# Reshaping a nanobody's interface with a YopX family protein

The starting design was a 121-residue nanobody modelled against a bacterial YopX family protein. All structures and binding outcomes here were computed, and none has been measured.

Target sequence: MREIKFRGKRLDNGEWAIGLLVKMWGAWHILDWDDENTAYPVDPDTIGQYTGLKDKYGKEIREGDIIRYKEFYFVVEYKSCMAGFVASFVKDKNAYWDLNRKWVITHSVRIIGNIHDNKHLLK

Starting nanobody: DVQLQESGGGSVQAGGSLTLSCTASGLTSGNYDMGWYRQAPGKERELIATILSEGNAFYKDSVQGRFIITRDNTGDNTKSTVTLQMNRLKPEDTAVYYCNTEDLDTGEETWGQGTRVTVSS

In silico complex, binder last:
Amino acid sequence: MREIKFRGKRLDNGEWAIGLLVKMWGAWHILDWDDENTAYPVDPDTIGQYTGLKDKYGKEIREGDIIRYKEFYFVVEYKSCMAGFVASFVKDKNAYWDLNRKWVITHSVRIIGNIHDNKHLLK
Amino acid sequence: DVQLQESGGGSVQAGGSLTLSCTASGLTSGNYDMGWYRQAPGKERELIATILSEGNAFYKDSVQGRFIITRDNTGDNTKSTVTLQMNRLKPEDTAVYYCNTEDLDTGEETWGQGTRVTVSS
């Protein structure tokens, strides 16, 4: 079974939580991946899904990550019209590629940040 | 084995245009990315444009808006031709330009011999 997990910034301290996305008491929470007794309220604008792919250093690639391939930078986005994740070119959002090229991703792609912590990389 | 033939290099005055061509043959599938690199004297080789097997293209900042990479994939999966249209050339574009292929399943790269471009002021 593929791993279905999310990250989100905790409202109480701004730290990233990783786990199951649950709506409780009218608010979005991340139920901790490793502790079924702990759920954190998170900022819904920061919620990002794990794509199921890892970069060349084994780091999990998530929606909202900024990745580098060769000398080009891309934002990982979910596109509903494609029912999938894409890498959108930072310099031209209309230029993108599907995140369906596993060998390239696991050997040549590196996560360099994300749109929530590293907005300056989008220039 | 993959083989690359480059053409179209030469000399041009600043502001002019050149078109480079690269034909890859011996491809075992249609699953290759292709690109153009250049190397100016005394500098490291740099990637300036890449075009994915499905036709999406990405450019280095220094050539964005001036260079256009296009790809003609034939119905024959053993060959592909990539063209680099270079417009509004500057003396800084003077370099040897290399065509490159990358096999998306293995990461194996093949390089052309290089074609010289000289832009005079």

Residues are numbered sequentially along each chain, without an antibody scheme. In the binder's CDR2 loop, Phe58 sat among the target's Phe72, Phe74, Phe89, Ala95 and Trp97, while Thr50 and Leu52 rested on Phe72 and Trp97, respectively. Charged pairs surrounded this aromatic patch: binder Asp33, Lys60, Asp61 and Glu102 met target Arg101, Glu71, Lys91 and Lys70, in that order. Each round mutated the best design so far, called the working design.

## Around target Tyr69 and Arg101

Round 1 put glutamate in place of the binder's Asp33, phenylalanine in place of Leu52, methionine in place of Phe58 and valine in place of Leu104. Relative to the start, these mutations seemed to strongly disfavor complex formation in the model. All four original residues had touched the target, but the variant could not be placed reliably, so none could be singled out.

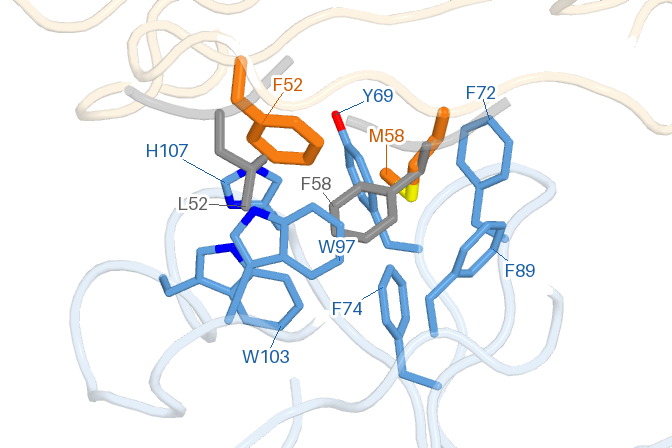
Methionine for Phe58 and phenylalanine for Leu52 near target Phe72 and Trp97, with old side chains gray, new ones orange and target residues blue. These views use one predicted model apiece and draw its polar contacts as dashes; only those that persist from model to model count as bonds in the text.

Round 2 put serine in place of Asp33. Predicted binding surpassed that of the start, and this became the working design. Serine kept the hydrogen bond to target Tyr69 but gave up the salt bridge to Arg101, suggesting that a small polar group sufficed. Elsewhere, binder Asn100 gained a hydrogen bond to target Lys70, binder Leu47 reached Glu71, and Phe58 traded target Trp97 for Tyr96.

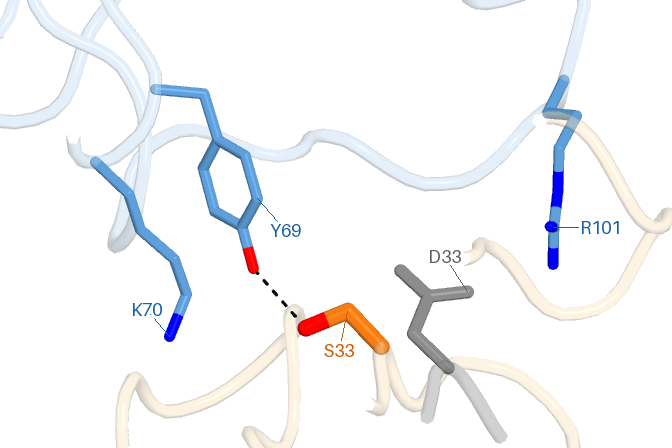
Serine for Asp33, beside target Tyr69, Lys70 and Arg101.

## CDR2 and the aromatic patch

Round 3 introduced alanine in place of Ser53, leucine in place of Phe58, lysine in place of Tyr59 and arginine in place of Gly107. Binding was expected to fall sharply relative to the working design. No dependable pose emerged. Losing Phe58's ring from the aromatic patch may have mattered, though that mutation was not isolated.

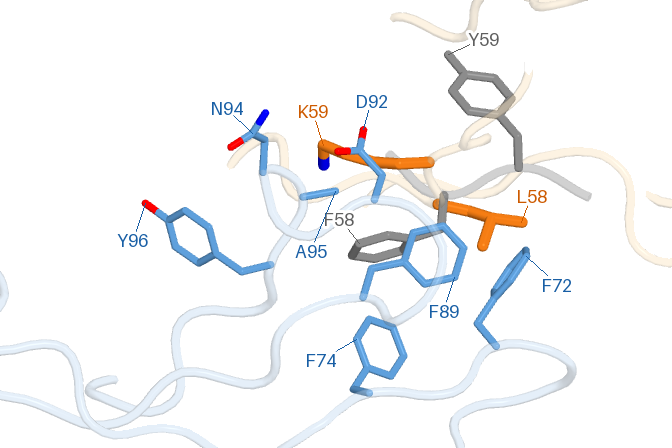
Leucine for Phe58 and lysine for Tyr59, laid onto the earlier pose near target Phe72, Phe74 and Phe89.

Round 4 tried proline in place of Leu52, which was predicted to strongly disfavor complex formation. Leucine had rested against target Trp97, and the variant had no convincing placement. Proline is shorter and restricts the backbone, which perhaps did not suit this particular arrangement of the loops.

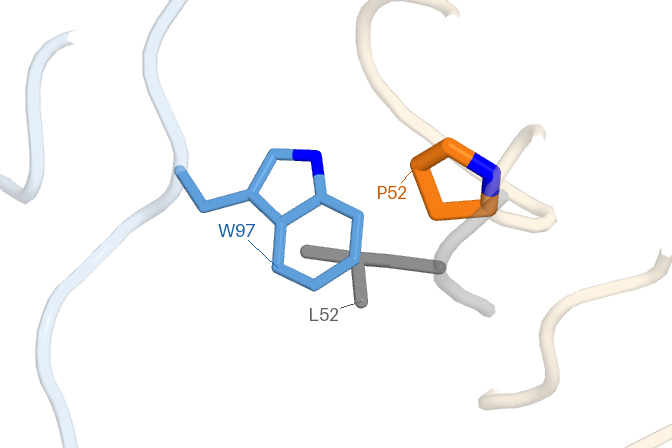
Proline for Leu52, beside target Trp97.

## The rim near target His107 and Asp98

Round 5 put glutamine in place of binder Thr106. Computed binding resembled that of the working design, which was retained. Threonine had only grazed target His107 and glutamine found no steady partner, so this side chain probably contributed little.

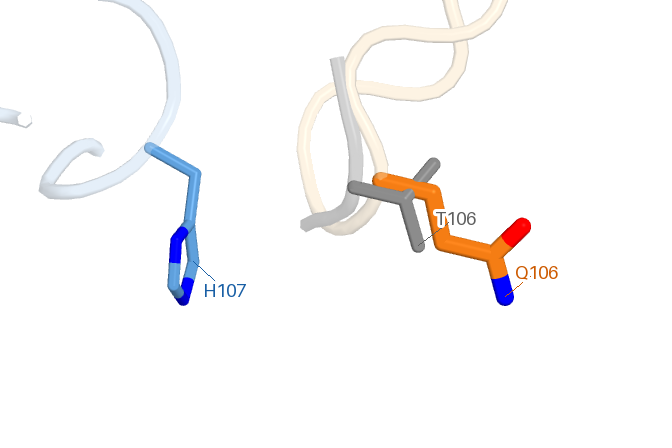
Glutamine for binder Thr106, near target His107.

Round 6 put aspartate in place of Glu54. Binding was expected to stay about level, and the mutation was not kept. The shorter acid lost a salt bridge to target Arg101 and lay near the like-charged Asp98. Binder Asn56 gained packing against target Tyr96, possibly compensating.

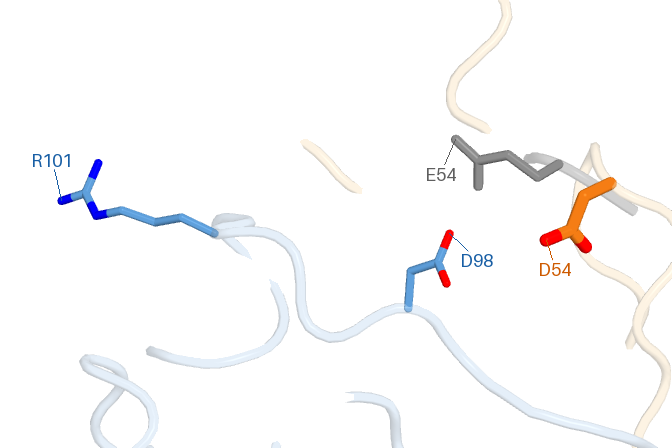
Aspartate for Glu54, with target Asp98 and Arg101.

## The aromatic patch and the neighboring loops

Round 7 combined tyrosine in place of Thr50, isoleucine in place of Leu52, histidine in place of Phe58 and serine in place of Leu104. Together they were predicted to weigh heavily against complex formation. Each original residue had packed against target aromatics, so altered shape and added polarity may have spoiled the fit, but there was no reliable structure to check.

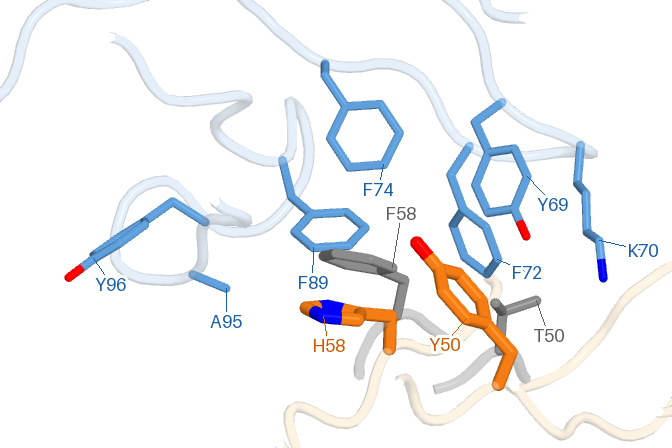
Histidine for Phe58 and tyrosine for Thr50, near target Tyr69, Phe72 and Phe89.

Round 8 put methionine in place of Ser33, glycine in place of Ser53, tryptophan in place of Phe58 and threonine in place of Gly107. Modelled binding trailed far behind that of the working design, with the pose uncertain. Methionine lacks serine's hydroxyl for bonding to target Tyr69, and tryptophan might have crowded the aromatic patch.

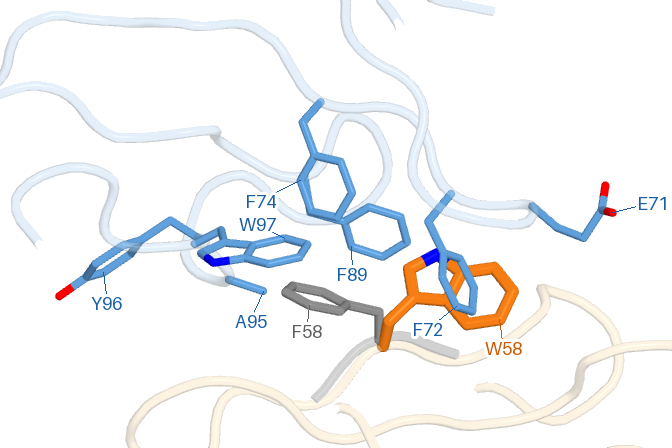
Tryptophan for Phe58, laid onto the earlier pose among target Phe72, Phe74, Phe89 and Trp97.

Round 9 put proline in place of Leu104 in CDR3. Binding was expected to decrease greatly. Leucine had packed against target Tyr69 and Trp97, whereas proline merely brushed His107. Hydrogen bonds from binder Glu102 to target Ser108 and from the binder's Asp105 backbone to His107 also disappeared. In this pose, proline apparently cost contacts without replacing them.

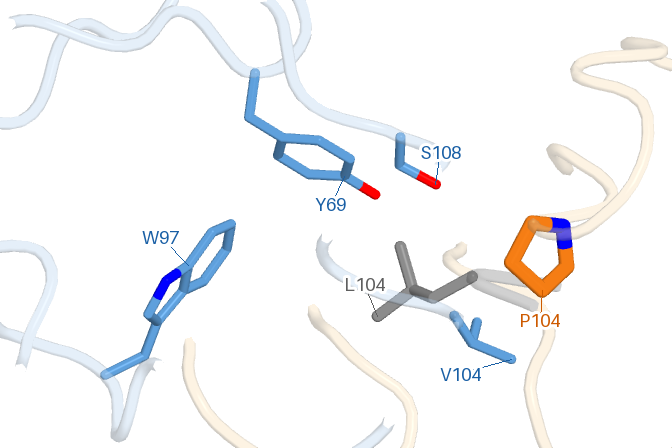
Proline for Leu104, with target Tyr69, Trp97 and Ser108.

Round 10 tried methionine in place of Tyr59, which seemed to make the modelled complex much less favorable. Tyrosine had only skimmed target Phe72 and Phe89, yet the variant lacked a trustworthy pose. Such light contacts did not explain the loss.

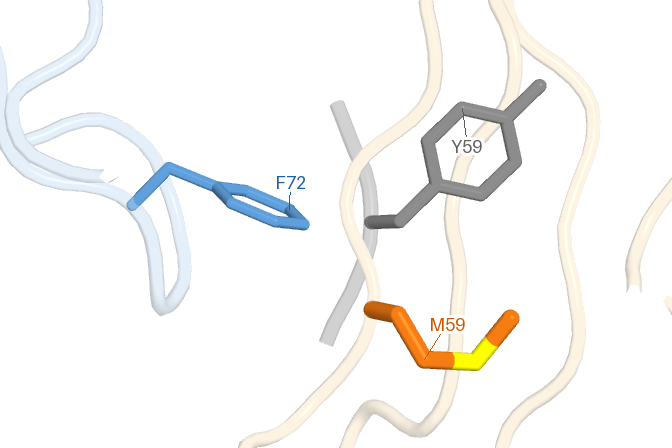
Methionine for Tyr59, near target Phe72.

Round 11 introduced aspartate in place of both Ser33 and Leu52, serine in place of Asn56 and valine in place of Leu104. Predicted binding fell far short of the working design's, and no clear pose formed. Possible causes included putting a charge beside target Trp97 and disturbing Asn56's hydrogen bond to the backbone of target Tyr96.

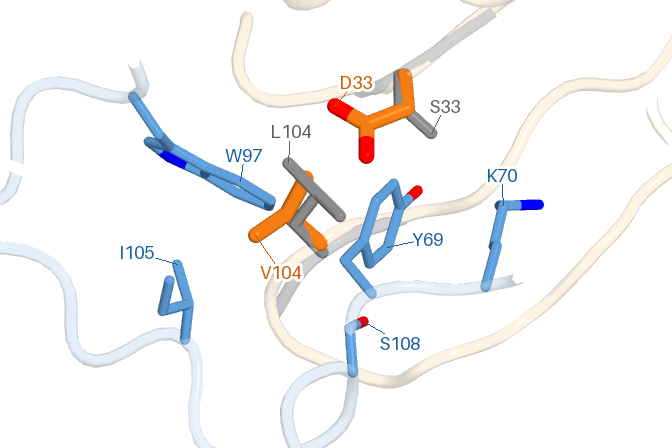
Valine for Leu104 and aspartate for Ser33, laid onto the earlier pose near target Tyr69 and Trp97.

Round 12 put lysine in place of Ser33, arginine in place of Ser53, isoleucine in place of Leu104 and serine in place of Asp105. Binding was expected to drop steeply. Ser33 had bonded to target Tyr69, and Asp105 had leaned on Trp103. Extra positive charge may have suited the surface around target Lys70 and Arg101 poorly, although the variant's placement was unresolved.

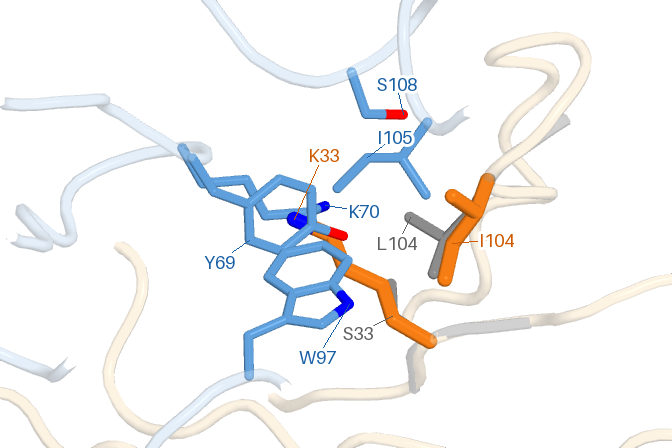
Isoleucine for Leu104 and lysine for Ser33, laid onto the earlier pose near target Tyr69 and Lys70.

Round 13 combined glutamine in place of Asn31, serine in place of Leu52, glycine in place of Phe58 and aspartate in place of binder Thr106. The set was predicted to strongly disfavor association and gave no credible pose. Stripping two hydrophobic side chains from the aromatic patch was a plausible cause.

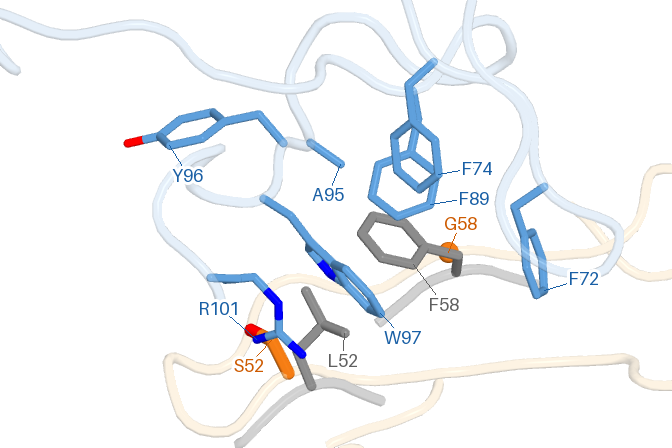
Glycine for Phe58 and serine for Leu52, near target Phe72, Phe89 and Trp97.

Round 14 put arginine in place of Tyr59. Computed binding lagged far behind that of the working design. In a shifted pose, the arginine formed a salt bridge with target Asp98, packed against Tyr96 and bonded to it backbone to backbone. However, binder Ser33 lost target Tyr69, and Leu47 lost Lys70 and Glu71. The local gains apparently could not repay those losses.

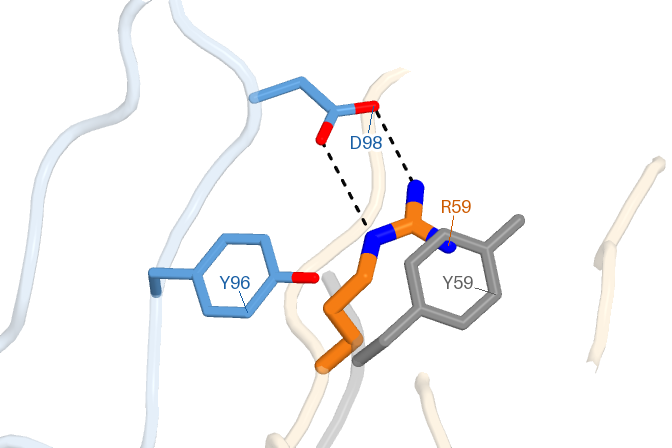
Arginine for Tyr59 near target Tyr96 and Asp98, with the old binder laid onto the new pose.

## CDR3 and the target's helical edge

Round 15 put aspartate in place of Gly30, Asn31 and Glu54, and valine in place of Leu104. Binding was expected to remain roughly level, so the working design still carried Ser33 as its only mutation. The acids at 30 and 31 found no lasting partners, and Asp54 lacked the salt bridge to target Arg101. Valine exchanged leucine's packing for glancing contact with target Trp103 and Val104. The contacts did not reveal why these losses were tolerated.

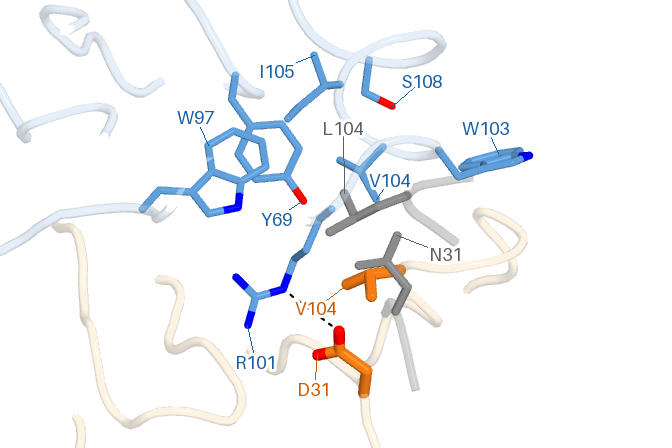
Valine for Leu104 and aspartate for Asn31, near target Tyr69, Trp97 and Trp103.

Round 16 introduced glutamine in place of Ser53, aspartate in place of both Glu54 and Gly107, and glutamate in place of Asp105. Together they seemed to favor complex formation in the model, and all four entered the working design. Where glycine had hardly reached target His107, Asp107 packed against it and hydrogen-bonded to Ser108, which binder Glu102 released. Gln53 had no steady partner, while Asp54 and Glu105 touched the target more lightly than their predecessors. Asp107 was thus a plausible contributor, but was never tested alone.

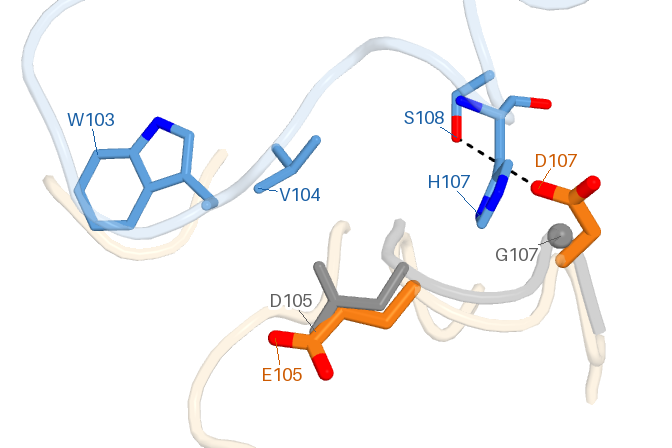
Glutamate for Asp105 and aspartate for Gly107, near target Trp103, His107 and Ser108.

Round 17 put proline in place of both Leu52 and Leu104, and serine back in place of Gln53. Predicted binding surpassed that of the working design, and the mutations were kept. The pose shifted: position 52 left target Trp97 for Tyr69 and His107, and Ser53 just reached target Thr106. Position 104 left Tyr69 and Trp97 to pack against target Thr106 and Ser108, its backbone bonding to Lys56 as well as Ser108. Binder Thr50 gained a hydrogen bond to Tyr69, while Asn56 lost its bond to Tyr96.

Each proline alone had been predicted to do great harm in an earlier working design. Together, with the neighboring residues changed, their rigid rings may have suited a different seating on the target.

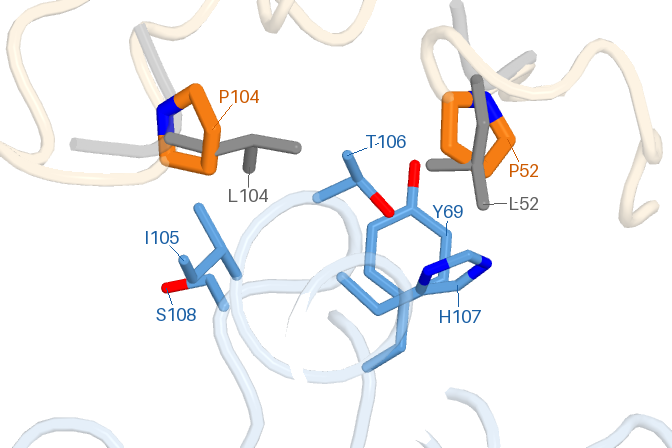
Prolines for Leu52 and Leu104 near target Tyr69, Thr106, His107 and Ser108, with the old binder laid onto the new pose.

## The interface as a whole

Round 17 gave the best design overall, with a confidently modelled interface and predicted binding far better than the start's. It carried Ser33, Pro52, Asp54, Pro104, Glu105 and Asp107.

Final nanobody: DVQLQESGGGSVQAGGSLTLSCTASGLTSGNYSMGWYRQAPGKERELIATIPSDGNAFYKDSVQGRFIITRDNTGDNTKSTVTLQMNRLKPEDTAVYYCNTEDPETDEETWGQGTRVTVSS

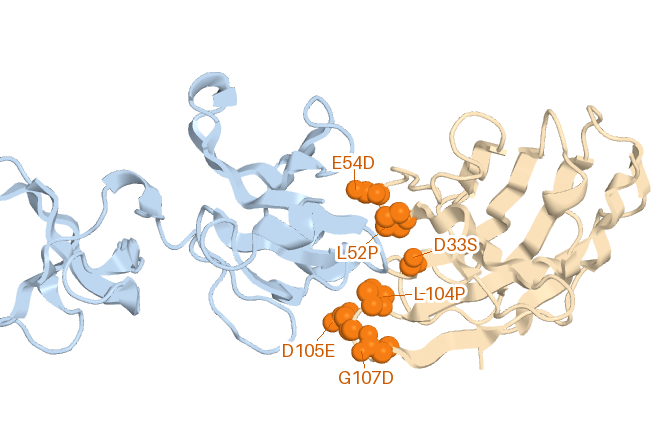
The final complex, with the target pale blue, the binder pale orange and side chains that differ from the start as orange spheres.

The predictions favored a hydrophobic center, with binder Phe58 against target Tyr69, Phe72, Phe74, Phe89 and Trp97, supported by binder Leu47, Thr50 and Asn56. They favored small hydroxyl side chains at 33 and 50 for bonding to Tyr69. Acids met the surrounding positive charges, with binder Asp61 paired to Lys91, Glu102 to Lys70, and Asp107 to Lys56 and Arg110. Compact prolines at 52 and 104 fitted the target's helical edge, but only when introduced together on the altered loops.

The predictions disfavored either proline alone, every replacement tried for Tyr59, and the combinations that replaced Phe58 or put a long side chain at 33, though neither of those last changes was isolated. Above all, they favored keeping the aromatic patch covered and target Tyr69 hydrogen-bonded, with acids placed where the target offered a partner.